Mutating a nanobody against a putative Se/S carrier protein-like domain

The target is a putative Se/S carrier protein-like domain-containing protein from Bacillota, possibly a single domain of it: MNLDSYYVATFYSTNYALKCEKILKTKNLNIKLIPVPRQVSSNCGLAARFSPECLSIFLDLCKEGTIEVEGVYSVEKDGKSLTFTELDLT

The starting binder is a nanobody (VHH): EVQLVESGGGLVQPGGSLRLSCVGSGRDFSDASVGWYRQAPGQEPEFLARIWTGGGKLYADSVKGRFTISRDLAKSTVYLQMDYLKPEDTAVYYCNAVDSFTGDDAWGQGTQVTVSS

Here is the predicted structure of the unmutated complex.
Amino acid sequence: MNLDSYYVATFYSTNYALKCEKILKTKNLNIKLIPVPRQVSSNCGLAARFSPECLSIFLDLCKEGTIEVEGVYSVEKDGKSLTFTELDLT
Amino acid sequence: EVQLVESGGGLVQPGGSLRLSCVGSGRDFSDASVGWYRQAPGQEPEFLARIWTGGGKLYADSVKGRFTISRDLAKSTVYLQMDYLKPEDTAVYYCNAVDSFTGDDAWGQGTQVTVSS
């Protein structure tokens, strides 16, 4: 779980990503902004990376409208490459 | 000041469909995320679906595949299409709007959905 598995959330713009980071830091969640991985978007921008233990709280914030995302991906290491799988939030 | 009005509830037989509407007044929904919740008597409110300001959607597992949220920004309306309805879907359905600038939210008065043979 620890080293080879995490989540990445993408946003409609940098402003959404910065709002997300601020809110999650006030809740003492370990979330990091990273450049958007090319596997999930051709556009430059920011995404949020977080560990699996943060997923349920993250989704609760999405449900209540506190955080807005474009998509959420589980990321797993497959040998030397990363596999991005979009969560079916729909 | 935003006011929300739900409509479209009613009595339907199991397996039937209904479309709920949530109409906002006072401002359009371009700066608000809108969600649907339901509450049956004696139970806690249950989240169903939300459509965010950017158009993304989130569904509860209990309704995924049967319910569809959508919006028409020109009409300041958010819809919940409910298909394959079951008796356990019987509840009062509420919409909730959250303003993206202020974080203030608003709730509608609710619309009753009853699924019974």
């Amino acid at each position: 779980m620890n080293l080879d598995s995490y989540y990445v959330a993408t946003f409609y713009s940098t402003n959404y990503a910065l709002k997300c980071e601020k809110i999650l830091k006030t809740k003492n969640l370990n979330i990091k902004l990273i450049p958007v991985p090319r596997q999930v978007s051709s556009n430059c921008g920011l995404a949020a990376r977080f560990s699996p233990e943060c997923l349920s709280i993250f989704l609760d914030l999405c449900k209540e409208g506190t955080i807005e995302v474009e998509g959420v991906y589980s990321v797993e290491k497959d040998g030397k490459s990363l596999t991005f799988t979009e969560l079916d939030l729909t | 000041e935003v006011q929300l009005v739900e409509s479209g509830g009613g009595l339907v037989q199991p397996g039937g469909s209904l479309r709920l509407s949530c109409v906002g007044s006072g401002r359009d929904f371009s700066d608000a995320s809108v969600g649907w919740y339901r509450q049956a008597p004696g139970q806690e409110p249950e989240f169903l679906a939300r459509i965010w300001t950017g158009g993304g959607k989130l569904y509860a597992d209990s309704v995924k595949g049967r319910f569809t949220i959508s919006r028409d920004l020109a009409k300041s309306t958010v819809y919940l299409q409910m298909d394959y309805l079951k008796p356990e879907d019987t509840a009062v359905y509420y919409c909730n709007a959250v303003d993206s600038f202020t974080g203030d939210d608003a709730w509608g008065q609710g619309t009753q959905v009853t699924v019974s043979s």

Residues are numbered sequentially along each chain, with no antibody numbering scheme. The site on the target takes in helical residues N15, Y16, K19, L59 and C62 to E64, strand residue E70, and loop residues Y12, G65, I67 to V69 and D88 to T90. The starting nanobody meets it mostly through CDR2, with help from framework residues F47 and K64.

All structures and changes in binding described here come from computation, not from experiment. Each candidate carries one mutation and is compared with the parent sequence, meaning the best design up to that point.

1. What happens when W is changed to L at position 52? In CDR2, W52 hydrogen-bonds to the backbone of target C62 and rests against C62, E68 and V69. Predicted affinity falls, and the mutation is dropped. The candidate cannot be placed on the target with confidence. Leucine is hydrophobic but lacks the broad ring and NH donor of tryptophan, and either loss could matter.

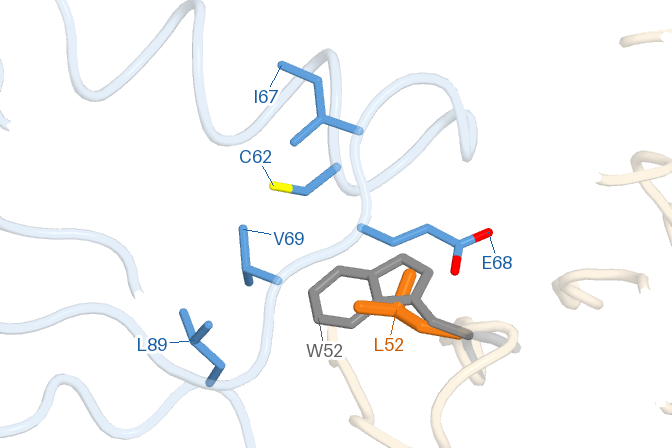
W to L at position 52, overlaid on the parent's pose near target C62, E68 and V69, with the old side chain gray, the new one orange and target residues blue. Here and below, any dashes link polar atoms that lie close in one sampled model; the text counts only contacts that most of the models share.

2. How does Y to W at position 59 fare? The backbone of this CDR2 tyrosine hydrogen-bonds to the backbone of target L89, and the residue lies against T90. The mutation is predicted to be deleterious, so tyrosine stays. No reliable bound arrangement emerges. The larger ring system may be hard to accommodate while the two backbones remain paired.

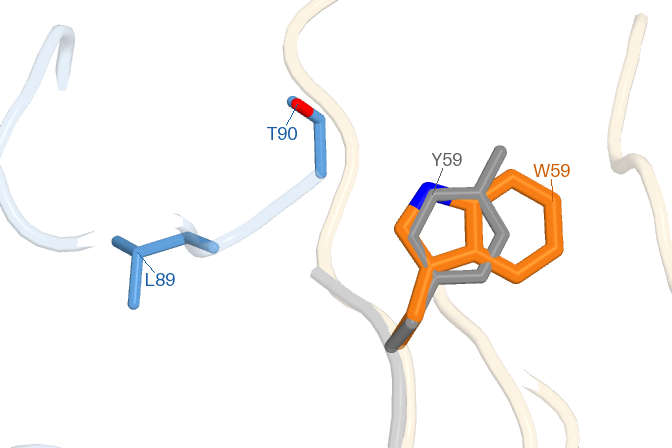
Y to W at position 59, beside target L89 and T90.

3. What does D to Y at position 105 do? D105, in CDR3, makes no lasting contact with the target. Predicted binding is essentially unchanged, and the parent sequence stands. Tyrosine makes no lasting contact either, so the position probably lies too far from the target for an added ring to help.

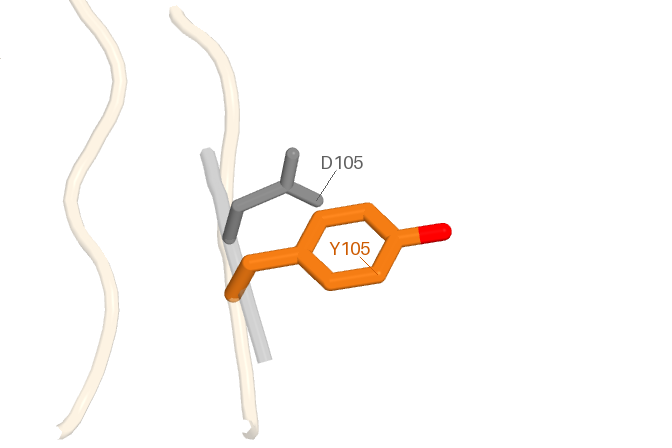
D to Y at position 105, with no target residue near enough to be drawn.

4. What follows from T to A at position 53? In CDR2, T53 hydrogen-bonds to target Y16 and E68, sits against E68, and makes a further bond to E68 through its backbone. The mutation is predicted to be neutral and is not adopted. Alanine keeps only the backbone bond. The threonine's side-chain bonds apparently add little net benefit, perhaps because water can satisfy the same groups.

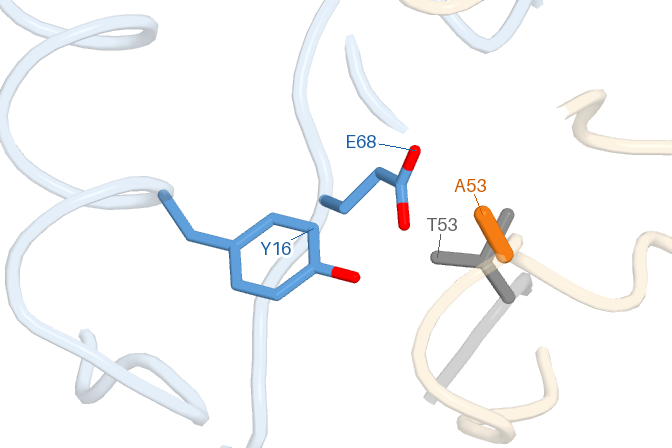
T to A at position 53, with target Y16 and E68.

5. How does the complex respond to R to D at position 50? R50 of CDR2 hydrogen-bonds to the backbone of target K63 and lies along E64 and G65. The mutation is predicted to destabilize the complex and is discarded. The candidate's placement is uncertain. Aspartate is short and cannot donate a hydrogen bond to a backbone carbonyl, and it would bring negative charge near target E64.

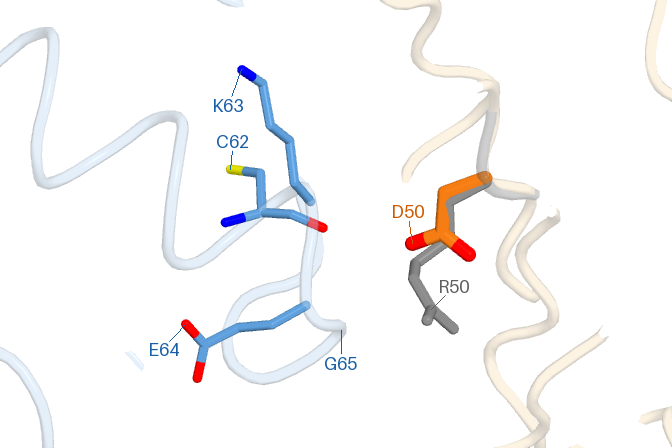
R to D at position 50, overlaid on the parent's pose by target K63, E64 and G65.

6. What is the effect of L to G at position 58? This CDR2 leucine nestles against target C62, K63 and L89. Predicted binding is reduced, and leucine is retained. With glycine there is no dependable model of the complex. Removing the side chain probably leaves a hydrophobic patch uncovered and may also loosen the binder's backbone.

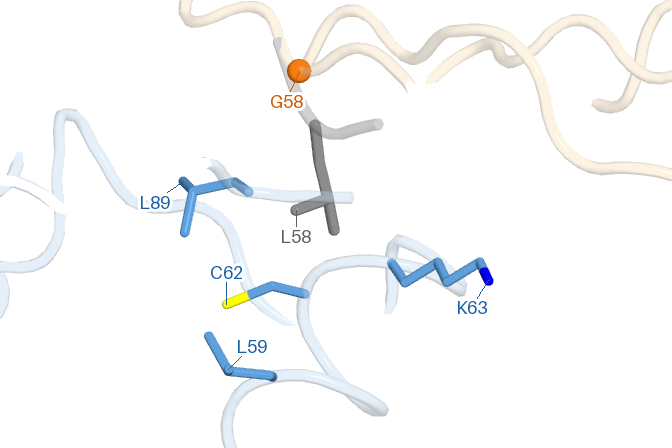
L to G at position 58, among target L59, C62, K63 and L89.

7. What about R to F at position 50? The parent's arginine bonds to the backbone of target K63 and contacts E64 and G65. Predicted affinity drops, so the parent sequence is kept. How this candidate would sit on the target is unresolved. Phenylalanine offers bulk without charge or a hydrogen-bond donor, which suggests that filling the space is not enough.

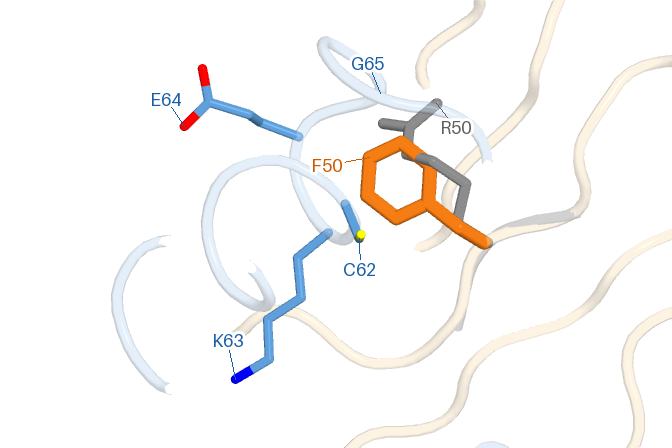
R to F at position 50, overlaid on the parent's pose next to target C62 to G65.

8. What comes of S to W at position 100? S100, in CDR3, only grazes target K19 and E68. Predicted affinity rises sharply, and this candidate becomes the parent sequence. W100 lies against target Y16 and K19 and makes a backbone hydrogen bond to K19. Its large ring probably covers helix surface that serine cannot reach, and both a tyrosine ring and the hydrocarbon stem of a lysine are good partners for it.

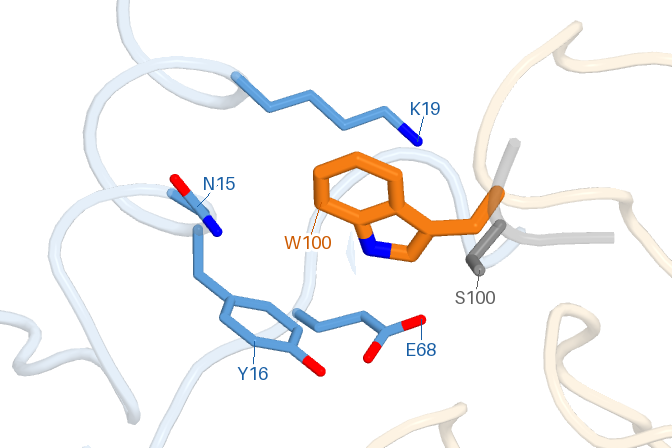
S to W at position 100, with target N15, Y16, K19 and E68.

9. How does V to S at position 98 turn out? V98 of CDR3 has only faint contact with target E64 and G65. The mutation is predicted to be deleterious and is left behind. Serine brushes the same residues, so the contacts do not explain the result. Valine may help support the shape of CDR3.

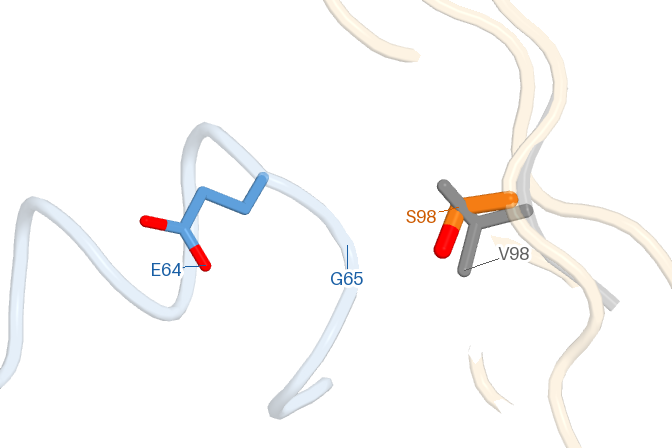
V to S at position 98, near target E64 and G65.

10. What does G to F at position 54 bring? In the current parent, this CDR2 glycine is in light contact with target Y12, Y16 and E68. The mutation is predicted to be beneficial and joins W100 in the parent sequence. F54 settles against target Y12, Y16, E68 and V69. The ring likely fills an open space lined by tyrosines and a valine, shielding their nonpolar surfaces from water.

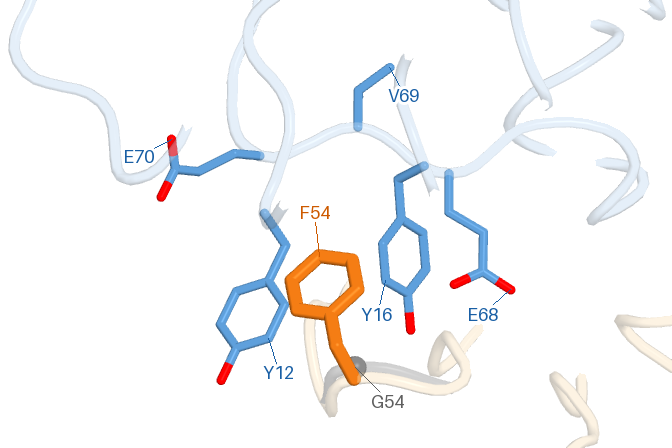
G to F at position 54, amid target Y12, Y16, E68 and V69.

11. What results from R to S at position 50? R50 now hydrogen-bonds to the backbones of target K63 and E64 and presses against K63, E64 and G65. Predicted binding is greatly reduced, and arginine stays. The candidate finds no convincing position on the target. Serine can donate a hydrogen bond but is probably too short to deliver it. With the aspartate and phenylalanine results, this points to a need for reach and a donor together, perhaps with positive charge.

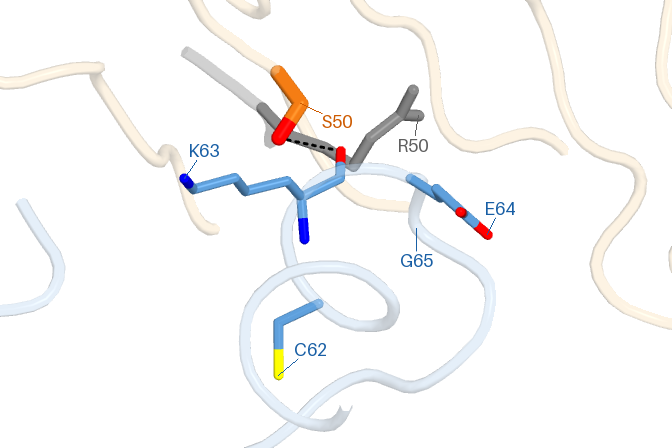
R to S at position 50, alongside target K63, E64 and G65.

12. How does L to K at position 58 compare with the parent? L58 still contacts target C62, K63 and L89. The mutation is predicted to destabilize the complex severely and is rejected. No trustworthy bound structure is obtained. Lysine has a hydrocarbon stem, but its charged tip would presumably be costly to bury in a largely nonpolar patch beside target K63.

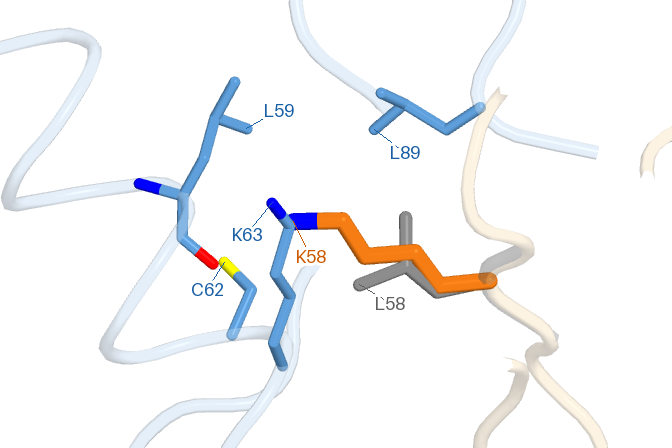
L to K at position 58, overlaid on the parent's pose by target C62, K63 and L89.

13. What happens with K to T at position 57? K57, in CDR2, just skims target L89 and T90. Predicted affinity holds about level, and the parent sequence is unaltered. Threonine is equally marginal to the interface. Neither the length nor the charge of the lysine seems to matter much here.

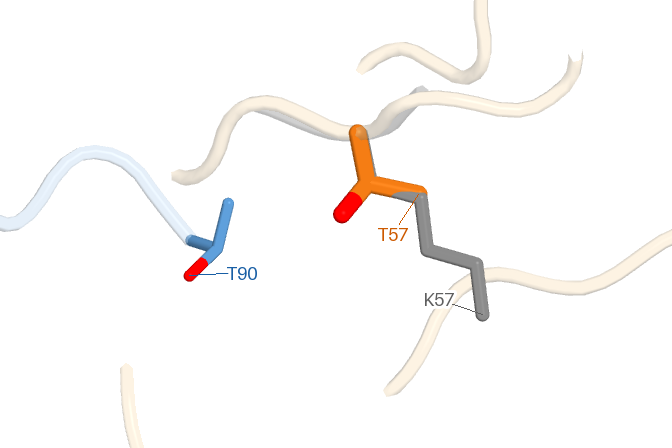
K to T at position 57, near target T90.

14. What is the consequence of T to N at position 53? T53 hydrogen-bonds to target Y16 and E68, rests on E68, and also bonds to E68 through its backbone. Predicted affinity falls steeply, so threonine is kept. Asparagine preserves the bond to Y16 and the backbone bond but loses the other contacts with E68. Alanine gives up those contacts too without a predicted penalty, so their loss is an incomplete explanation. The larger amide may fit poorly, especially with F54 and W100 now nearby, neither of which is present in the alanine candidate.

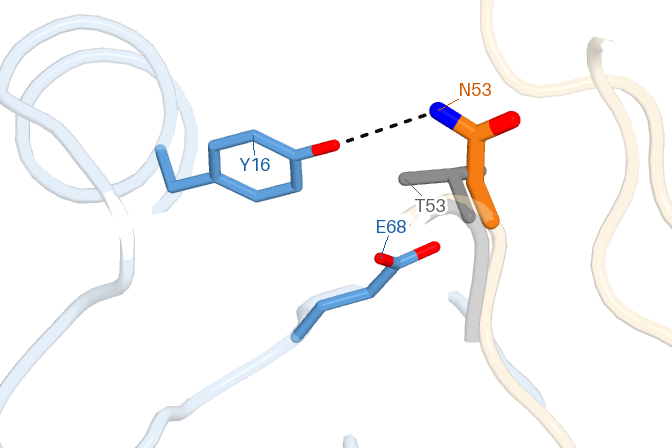
T to N at position 53, with target Y16 and E68.

15. What does Y to V at position 59 do? Y59 pairs its backbone with that of target L89 and leans on T90. Predicted binding is improved, and V59 is carried forward with F54 and W100. Valine makes the same contacts, so they do not account for the gain. A compact, beta-branched residue may favor the extended backbone needed for pairing, which would also fit the poorer prediction for bulky tryptophan.

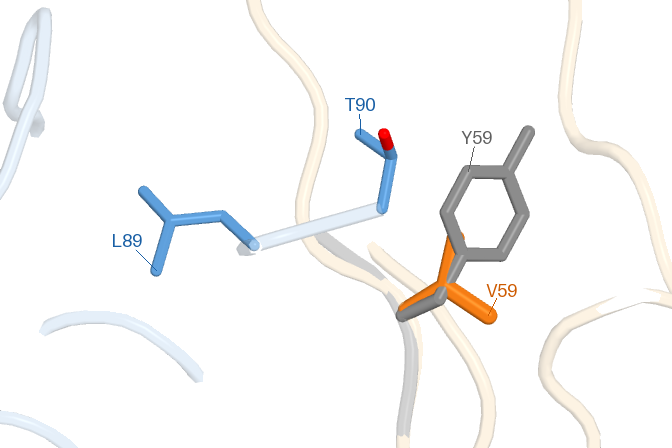
Y to V at position 59, beside target L89 and T90.

16. How does S to D at position 33 play out? S33, in CDR1, makes only glancing contact with target G65 and E68. The mutation is predicted to be strongly deleterious and is not kept. The binding arrangement becomes uncertain. Aspartate would put a larger, negative group near target E68, so repulsion or crowding is a plausible cause.

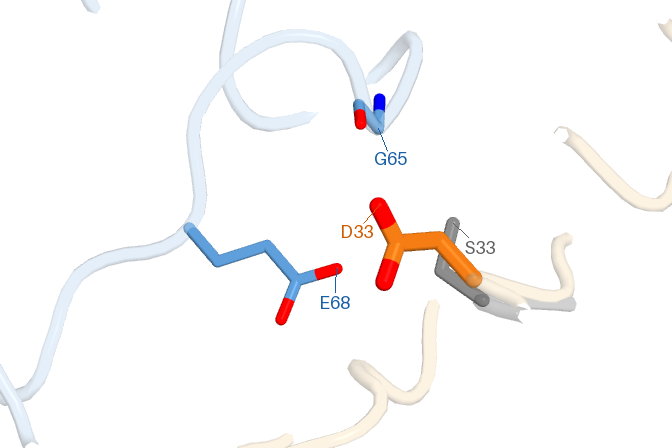
S to D at position 33, overlaid on the parent's pose near target G65 and E68.

17. What follows from F to I at position 54? In the current parent, F54 lies against target Y12, Y16 and V69. Predicted binding is much reduced, and phenylalanine remains. Isoleucine keeps only the contact with Y12, and a new contact between binder W100 and target E68 does not make up the difference. Hydrophobicity alone seems insufficient, since a flat ring can span a space that neither isoleucine nor glycine fills.

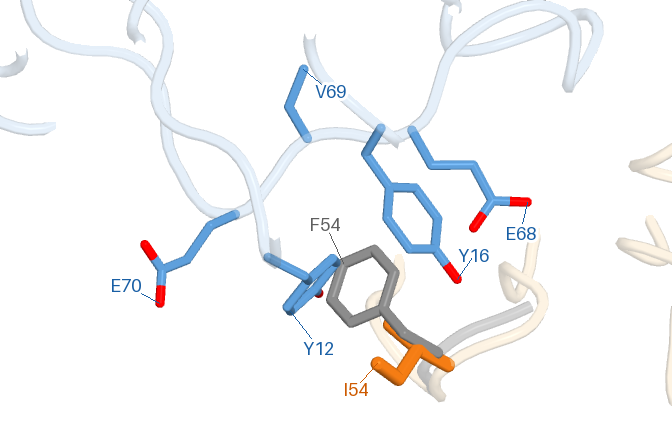
F to I at position 54, amid target Y12, Y16, E68 and V69.

18. What is the effect of L to R at position 58? The leucine sits against target C62, K63 and L89. Predicted affinity falls a long way, and the parent sequence is retained. The candidate cannot be positioned reliably. Like lysine, arginine brings a long, positive side chain to a mostly nonpolar spot. Taken with glycine, these results suggest the position needs filling by something uncharged.

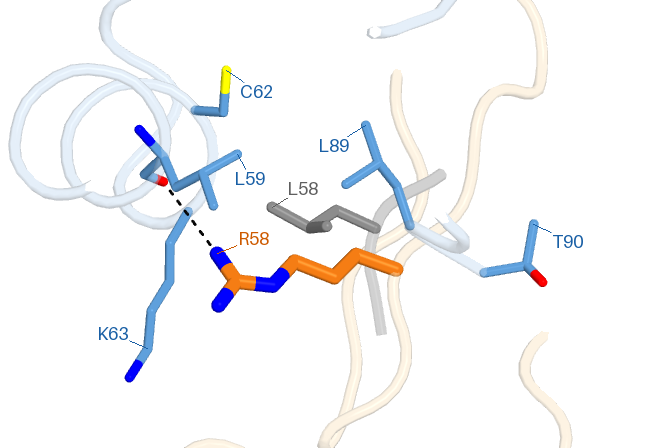
L to R at position 58, among target L59, C62, K63 and L89.

The best design overall is candidate 15, which combines S to W at position 100, G to F at position 54 and Y to V at position 59: EVQLVESGGGLVQPGGSLRLSCVGSGRDFSDASVGWYRQAPGQEPEFLARIWTFGGKLVADSVKGRFTISRDLAKSTVYLQMDYLKPEDTAVYYCNAVDWFTGDDAWGQGTQVTVSS

Its predicted binding is greatly improved over the starting nanobody, and its interface is modelled with confidence. In this model, W100 also reaches target N15, and the unmutated framework residue Y37 hydrogen-bonds to the backbone of target K63.

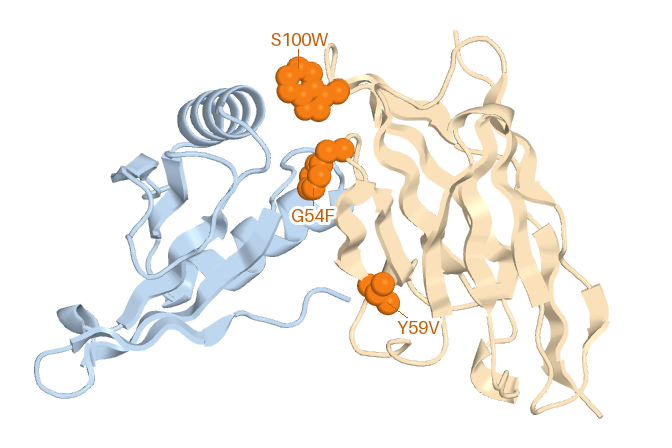
The whole final complex, with the target pale blue, the binder pale orange and the side chains that differ from the start as orange spheres.

Against this target, the predictions favor a CDR2 core that keeps R50, W52 and L58. Binder positions 50 and 52 appear to need large side chains that donate hydrogen bonds to the target backbone around C62 and K63, while position 58 needs a hydrophobic one to cover target C62, K63 and L89. Beside this core, they favor aromatic rings: phenylalanine at 54 against target Y12, Y16 and V69, and tryptophan at 100 against N15, Y16 and K19. Position 59 does best with compact valine, its backbone paired with target L89, and position 53 suits a small residue such as threonine or alanine.

The predictions disfavor replacing the core residues, particularly with serine at 50 or a positive charge at 58. They also weigh against aspartate at 33, asparagine at 53, isoleucine at 54, tryptophan at 59 and serine at 98. Positions 57 and 105 tolerate the mutations tried, with no predicted gain.